The target is a bacterial methylmalonyl-CoA mutase, possibly a single domain of it.

Target sequence: MEKKIRVLIAKPGLDGHDRGAKVVAKALRDAGMEVIYTGLRQTPEQIIQSAIQEDVDVIGLSILSGAHMSICKKILKLMEENDFNVPVFVGGIIPANDAVELKKMGIKEVFGPGTPLNTIVKKIQNFFTEVKN

Starting minibinder: QSYLSFLSAKELIKMMEKAYNEGNEYAMMFFLDSEDSIYEVILEEGGDPELLKLFKKYVKKFKKVEKEVMEDF

Predicted starting complex, target first:
């Protein structure tokens, strides 16, 4: 791939577990993407600053704390304030109604645990290709 | 109260079993990340010994998978 998709994978909040985020990061790298993993317990401000500094194409948030609504709202607000607009994907165990609401707020996709890794990879790749409906 | 209480303990255990049977490493790692929250759901429902046994079985299986997945990270 001549131009690699640059993905920031982040774990915001006080969630101390990053096994899921690491597995996703590895799968994206194996698919030829350039992945920046920020590590645990990043604030929304730190995440957006890193995304701008690294000039990423995509932000992936791994949220396993129940705080997904408030964290995503803050992320999207910070992106608007900084005139930095890239697709944001969310992974976690999230109620269906909340996933619908997150998409209404501007989150591009919410990946539950039942989502195969290959589906996650393809969804991100397809967003950046010119594919007719 | 667990943030996973919107799912029943039986549903969570079924999801863990499905993740293992399908080799879904993403799901298995997410369930390991949520170990304490899942355990709490089981206890909130009365601590069914059969569900606890299945839960512990799959946590052990997922930890073996974790060792393989995390060796390269």
């Amino acid at each position: 791939m001549e131009k690699k998709i640059r993905v920031l994978i982040a774990k915001p909040g006080l969630d101390g577990h990053d096994r899921g985020a690491k597995v996703v990061a590895k799968a994206l790298r194996d698919a030829g993407m350039e992945v920046i993993y920020t590590g645990l317990r990043q604030t929304p401000e730190q995440i957006i600053q890193s995304a701008i500094q690294e000039d990423v194409d995509v932000i992936g948030l791994s949220i396993l704390s129940g705080a997904h609504m408030s964290i995503c709202k803050k992320i999207l607000k910070l992106m608007e304030e900084n005139d930095f607009n890239v697709p944001v994907f969310v992974g976690g165990i999230i109620p269906a109604n909340d996933a619908v609401e997150l998409k209404k707020m501007g989150i591009k996709e919410v990946f539950g645990p039942g989502t195969p890794l290959n589906t996650i990879v393809k969804k991100i790749q397809n967003f950046f290709t010119e594919v007719k409906n | 109260q667990s943030y996973l209480s919107f799912l029943s303990a039986k549903e969570l255990i079924k999801m863990m079993e499905k993740a293992y049977n399908e080799g879904n490493e993403y799901a298995m790692m997410f369930f390991l990340d949520s170990e304490d929250s899942i355990y709490e759901v089981i206890l909130e429902e009365g601590g069914d010994p059969e569900l606890l046994k299945l839960f512990k079985k799959y946590v052990k299986k997922f930890k073996k998978v974790e060792k393989e997945v995390m060796e390269d990270f």

All structures and outcomes here reflect a computer model's view of the interface, not laboratory measurements.

## Variant 1: positions 6, 26 and 32

Introducing Phe6→Val/Tyr26→Ser/Leu32→Tyr into the binder sharply decreased its predicted affinity. In the parent, here the starting design, Phe6 lay against target Ile93, Ile94 and Pro95, Tyr26 against a patch including target Val24, Pro113 and Leu117, and Leu32 against target Arg19. The variant could not be placed reliably. Lost hydrophobic surface is a plausible cause, but no single substitution can be blamed.

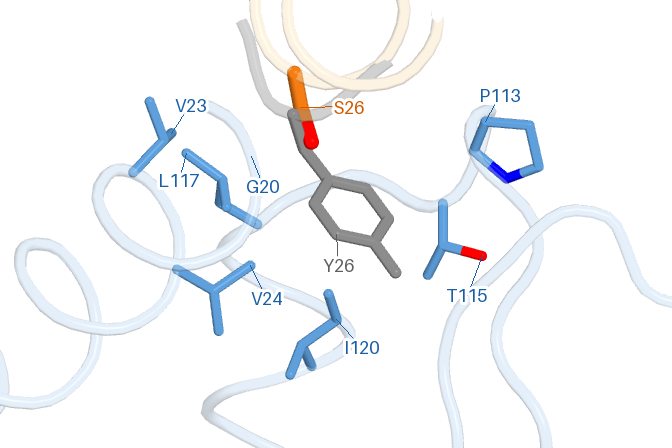
Binder Tyr26→Ser, with the old side chain gray, the new one orange, and target residues including Val24, Pro113 and Leu117 blue. Dashes in these pictures mark polar contacts in a single prediction; the text goes by what most predictions agree on, which may be fewer bonds.

## Variant 2: position 27

Ala27→Ile made the binder much less sticky in the prediction. Ala27, on the binder's second helix, had rested against target Pro113. No dependable complex emerged, possibly because a β-branched side chain fits poorly so close to that loop.

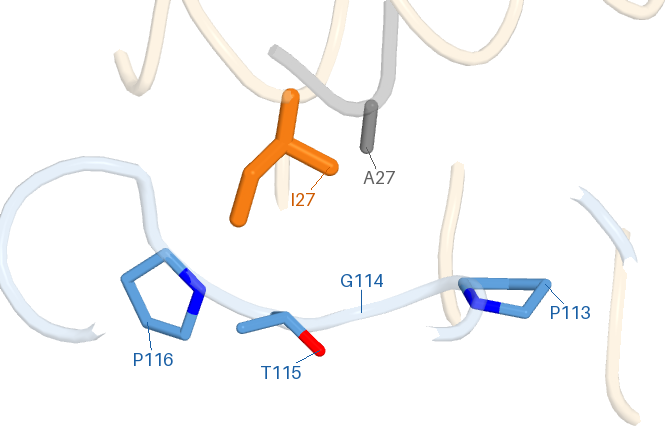
Binder Ala27→Ile beside target Pro113 through Pro116.

## Variant 3: positions 26, 27 and 33

For Tyr26→Ile/Ala27→Trp/Asp33→Thr, predicted affinity was similar to the parent's. Binder Ile26 covered a smaller patch, and Thr33 gave up aspartate's salt bridge to target Arg19 and hydrogen bonds to the Arg19 and Gly20 backbone. Binder Trp27, however, spread along the target loop and hydrogen-bonded to its backbone at Gly112 and Thr115. Gains and losses may have cancelled, and the parent was kept.

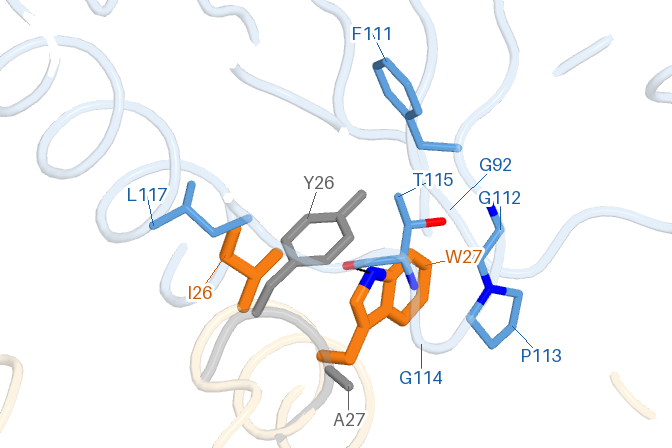
Binder Tyr26→Ile/Ala27→Trp near target Gly92, Phe111 through Thr115, and Leu117.

## Variant 4: position 26

With Tyr26→Asn, the modelled hold was neither tighter nor looser. The asparagine touched target Val23 and Leu117 but lost tyrosine's reach to Val24, Pro113, Thr115 and Ile120. The ring apparently mattered less than its broad footprint suggested.

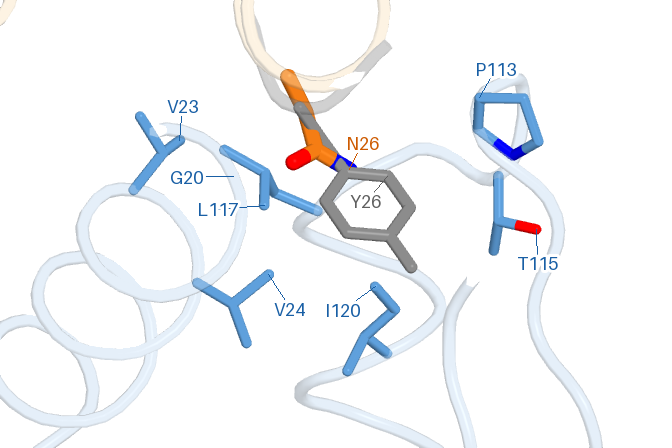
Binder Tyr26→Asn among target Val23, Val24, Pro113 and Leu117.

## Variant 5: position 66

Glu66→Ala, in the binder's third helix, had a neutral influence on predicted binding. It removed a salt bridge to target Arg19, which alanine only grazed. Binder Asp33 also paired with that arginine, perhaps making a second acid dispensable.

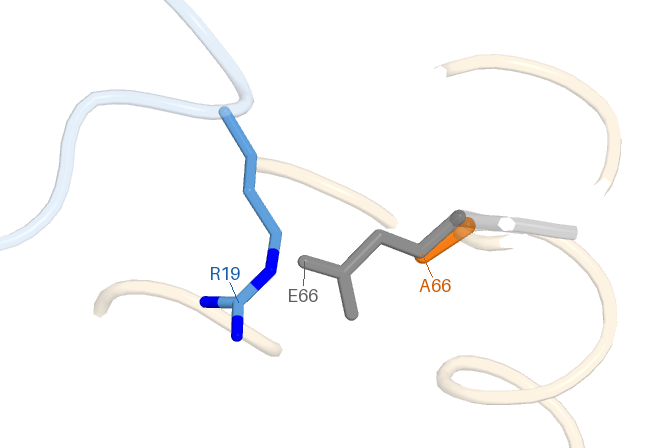
Binder Glu66→Ala beside target Arg19.

## Variant 6: position 6

The computed consequence of Phe6→Ile was weakened binding. Phe6, in the binder's N-terminal loop, had covered target Ile93, Ile94 and Pro95, and the variant had no trustworthy placement. Since isoleucine is also hydrophobic, the ring's shape or reach probably mattered.

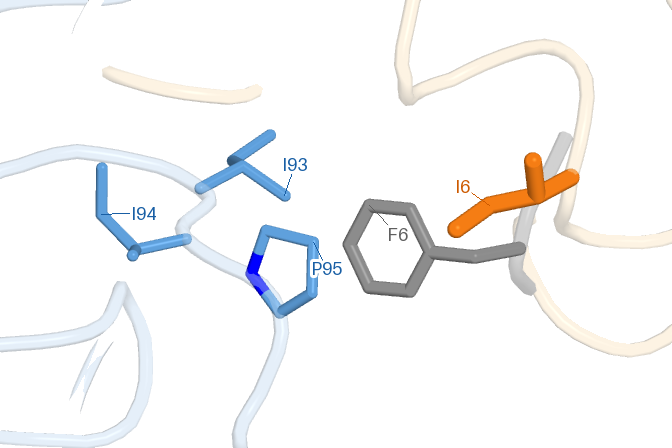
Binder Phe6→Ile at target Ile93, Ile94 and Pro95.

## Variant 7: positions 3, 4 and 25

Introducing Tyr3→Glu/Leu4→Ala/Glu25→Tyr greatly decreased predicted affinity. Binder Tyr3 had lain along target Leu64 through Gly66 and hydrogen-bonded to the Leu64 backbone, while binder Leu4 met target Ile93. Binder Glu25 had no consistent partner. Stripping packing from the N-terminal loop may explain the drop, though the new geometry was uncertain.

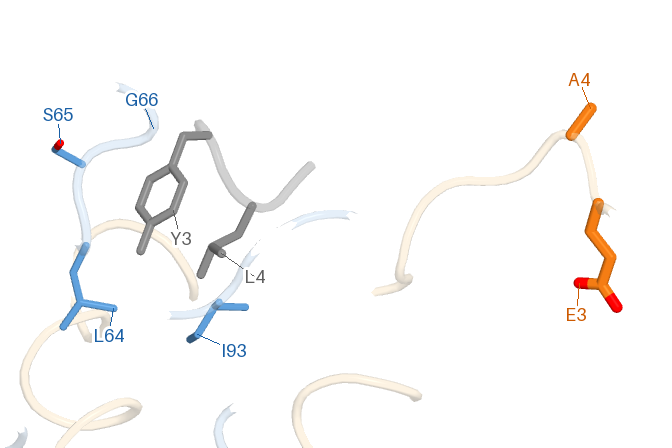
Binder Tyr3→Glu/Leu4→Ala, overlaid on the parent's pose, near target Leu64, Ser65, Gly66 and Ile93.

## Variant 8: positions 4, 15 and 72

Leu4→Pro/Met15→Leu/Asp72→Pro rendered the modelled binder far less sticky. Leu4 had contacted target Ile93, whereas Met15 and Asp72 only brushed target Pro113 and Lys26, respectively. No convincing complex was found, and these modest contacts do not explain so large a loss. The prolines might have distorted the binder's loops.

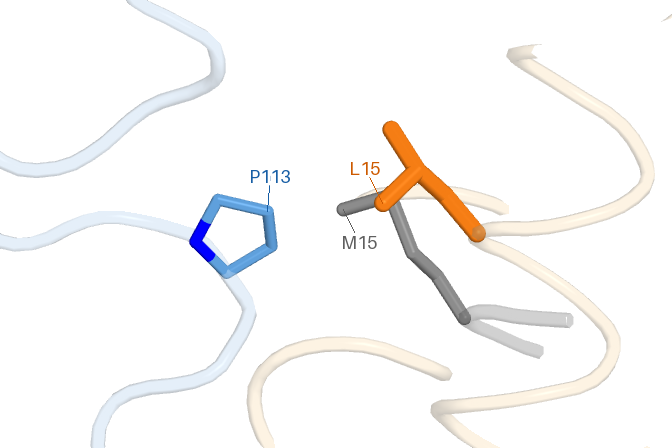
Binder Met15→Leu near target Pro113.

## Variant 9: positions 6, 26 and 66

Phe6→Leu/Tyr26→Asn/Glu66→Gln had lower predicted affinity than the parent, with no well-defined pose. Asn26 alone had been tolerated, as had losing the Glu66 charge. Suspicion therefore falls on removing the ring beside target Ile93 through Pro95, although a combined effect remains possible.

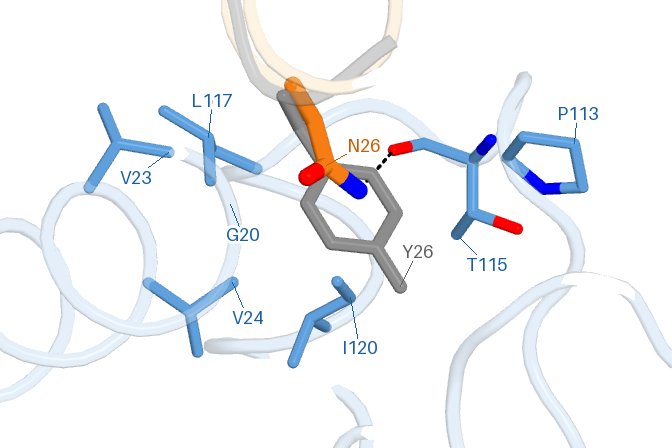
Binder Tyr26→Asn with target Val24, Pro113, Leu117 and Ile120.

## Variant 10: position 33

Changing Asp33→Asn loosened the binder's predicted hold and left its placement unresolved. The aspartate had nestled against target His17 and Leu64, paired with Arg19, and hydrogen-bonded to the backbone of Arg19 and Gly20. A carboxylate suits the exposed amides at the start of a helix, so a neutral side chain of similar size was probably a poorer match.

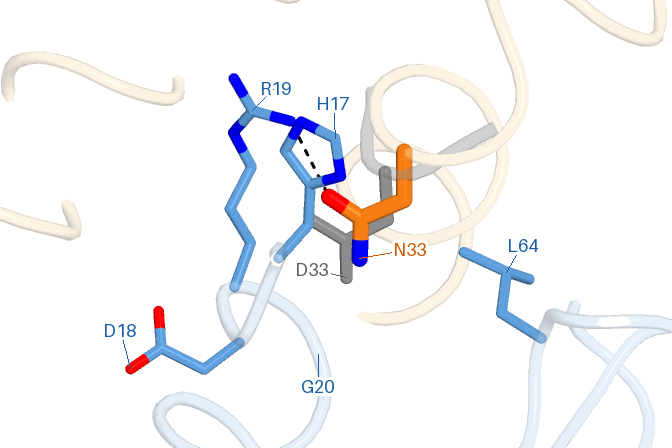
Binder Asp33→Asn beside target His17 through Gly20 and Leu64.

## Variant 11: position 30

Phe30→Val, in the binder's second helix, strongly favored predicted binding. Phenylalanine had contacted target Gly20, Leu64, Gly91, Gly92 and Pro113. Valine kept Leu64 and Pro113, left the glycines and picked up Ile93. The ring may have been crowded against the target backbone, where a compact hydrophobe sat more comfortably. This variant became the parent.

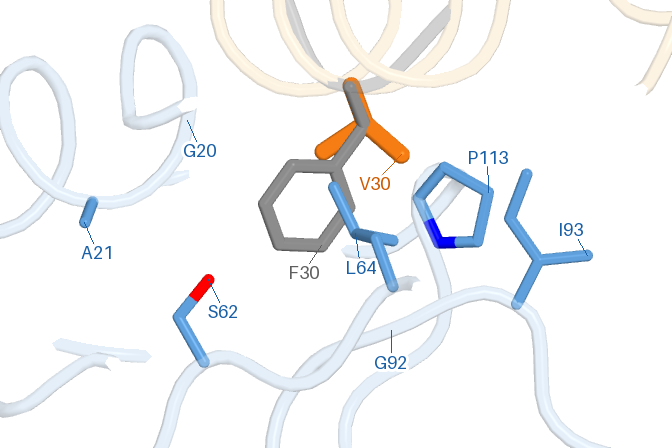
Binder Phe30→Val among target Gly20, Leu64, Gly92, Ile93 and Pro113.

## Variant 12: positions 3, 6 and 27

Tyr3→Leu/Phe6→Ile/Ala27→Arg resulted in greatly weakened computed binding. The replaced residues had engaged the target loops around Leu64, Ile93 and Pro113, respectively, and the new contacts could not be assigned. Ile6 had already been unfavorable alone, and a long, charged arginine beside target Pro113 may have added to the cost.

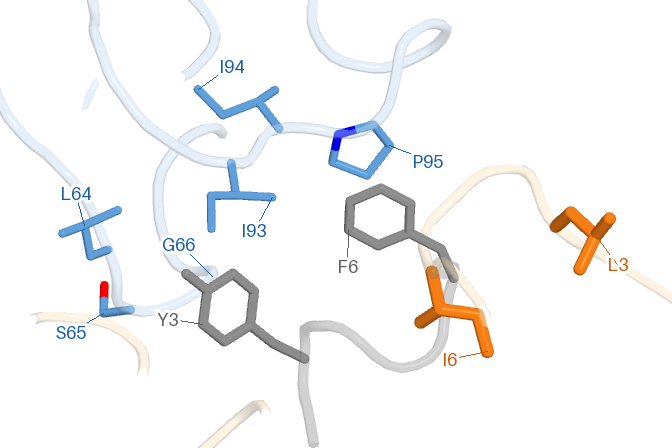
Binder Tyr3→Leu/Phe6→Ile, overlaid on the parent's pose, near target Leu64 through Gly66 and Ile93 through Pro95.

## Variant 13: position 73

Introducing Phe73→Ala left predicted affinity essentially unchanged. The binder's terminal ring had leaned on target Lys22 and Lys26, while alanine scarcely reached Lys26. Packing between a chain end and flexible lysines probably contributed little. The parent kept Phe73.

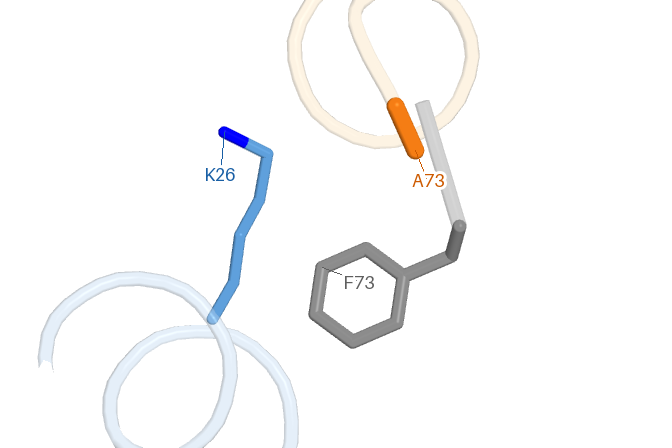
Binder Phe73→Ala near target Lys26, with the parent overlaid on the variant's pose.

## Variant 14: positions 4, 27 and 33

Leu4→Phe/Ala27→Leu/Asp33→Asn was predicted to make the binder much less sticky. It enlarged the side chains facing target Ile93 and Pro113 and removed a charge facing Arg19, leaving no credible bound arrangement. Asn33 had been unfavorable alone, but the shares of the other substitutions are unknown.

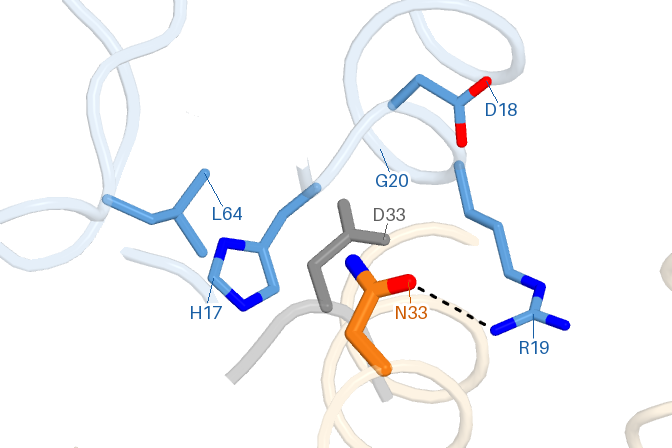
Binder Asp33→Asn with target His17, Arg19, Gly20 and Leu64.

## Variant 15: position 27

For Ala27→Gly, predicted affinity was higher than the parent's. Glycine hardly touched target Pro113, and binder Val30 lost its contact with target Leu64, so the contacts do not explain the gain. Removing the methyl group might have let the helix settle more easily beside the target loop. Gly27 joined Val30 in the new parent.

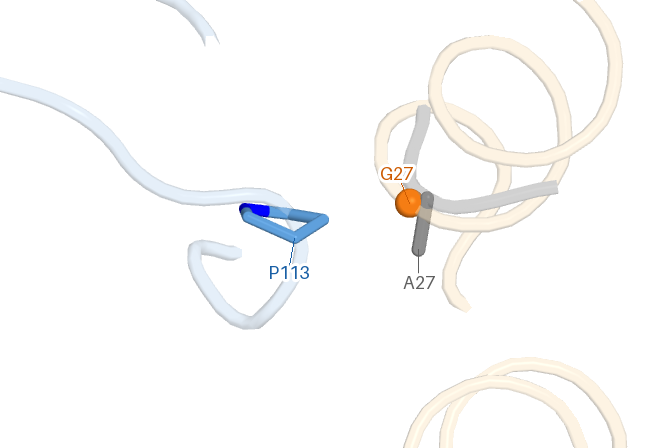
Binder Ala27→Gly beside target Pro113.

## Variant 16: position 6

After Phe6→Tyr, the modelled hold was about as tight as before. Tyrosine stayed on target Pro95 but lost Ile93 and Ile94, suggesting that an aromatic ring against the proline was enough to maintain this patch. The substitution was not carried forward.

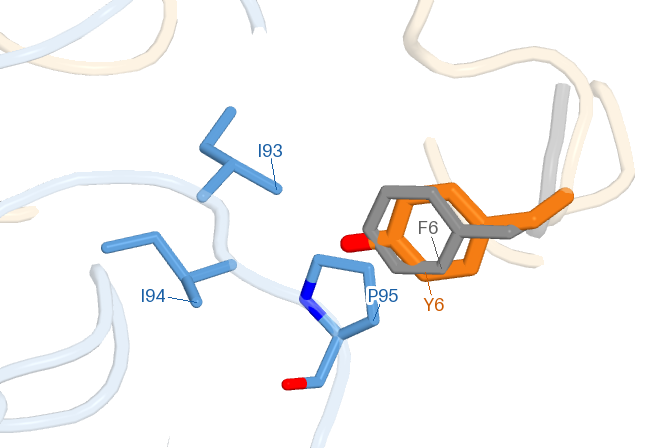
Binder Phe6→Tyr at target Ile93, Ile94 and Pro95.

## Variant 17: positions 3, 6 and 70

Tyr3→Asn/Phe6→Trp/Met70→Leu, in the binder's terminal loops, favored predicted binding. Asn3 retained the hydrogen bond to the target's Leu64 backbone while packing only against Ser65. Trp6 covered target Ile93 through Pro95 with a larger ring, and Leu70 added target Val23 to methionine's contacts with Arg19 and Lys22. Better hydrophobic coverage may have helped, but no substitution was tested alone. All three were kept.

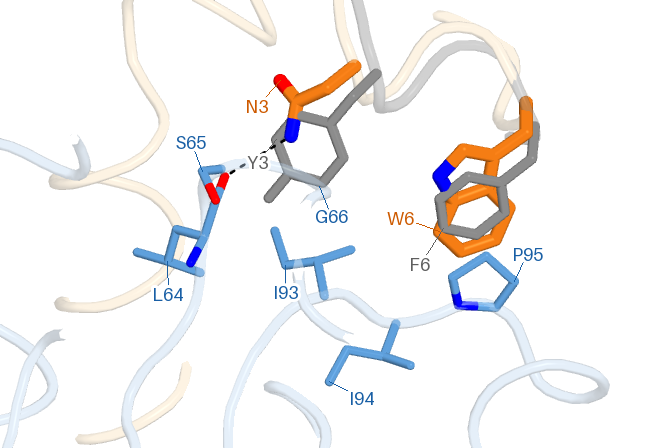
Binder Tyr3→Asn/Phe6→Trp near target Leu64 through Gly66 and Ile93 through Pro95.

## What the predictions favor

Variant 17 was the best overall, with far stronger predicted binding than the start. It carried Tyr3→Asn/Phe6→Trp/Ala27→Gly/Phe30→Val/Met70→Leu.

Final sequence: QSNLSWLSAKELIKMMEKAYNEGNEYGMMVFLDSEDSIYEVILEEGGDPELLKLFKKYVKKFKKVEKEVLEDF

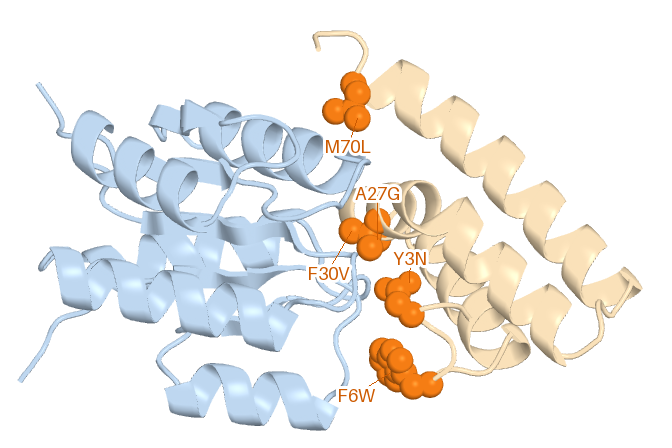
The final complex, with the target pale blue, the binder pale orange and side chains that differ from the start as orange spheres.

The predictions favor a binder whose second helix presents compact residues to the target loops: valine at position 30 against Ile93 and Pro113, and glycine at 27. They also favor aspartate at binder position 33, facing target Arg19 and Gly20, and an aromatic ring at binder position 6 over target Pro95. Asn3, Trp6 and Leu70 are supported as a set, and Trp27 and Thr33 were tolerated together alongside Ile26.

Binder positions 26, 66 and 73 each accepted a smaller side chain and look more forgiving. The clearest things to avoid are isoleucine at 6 or 27, phenylalanine at 30 and asparagine at 33. Binder Leu4 is also worth keeping against target Ile93, since every variant replacing it fared much worse in the predictions, though always with other substitutions present.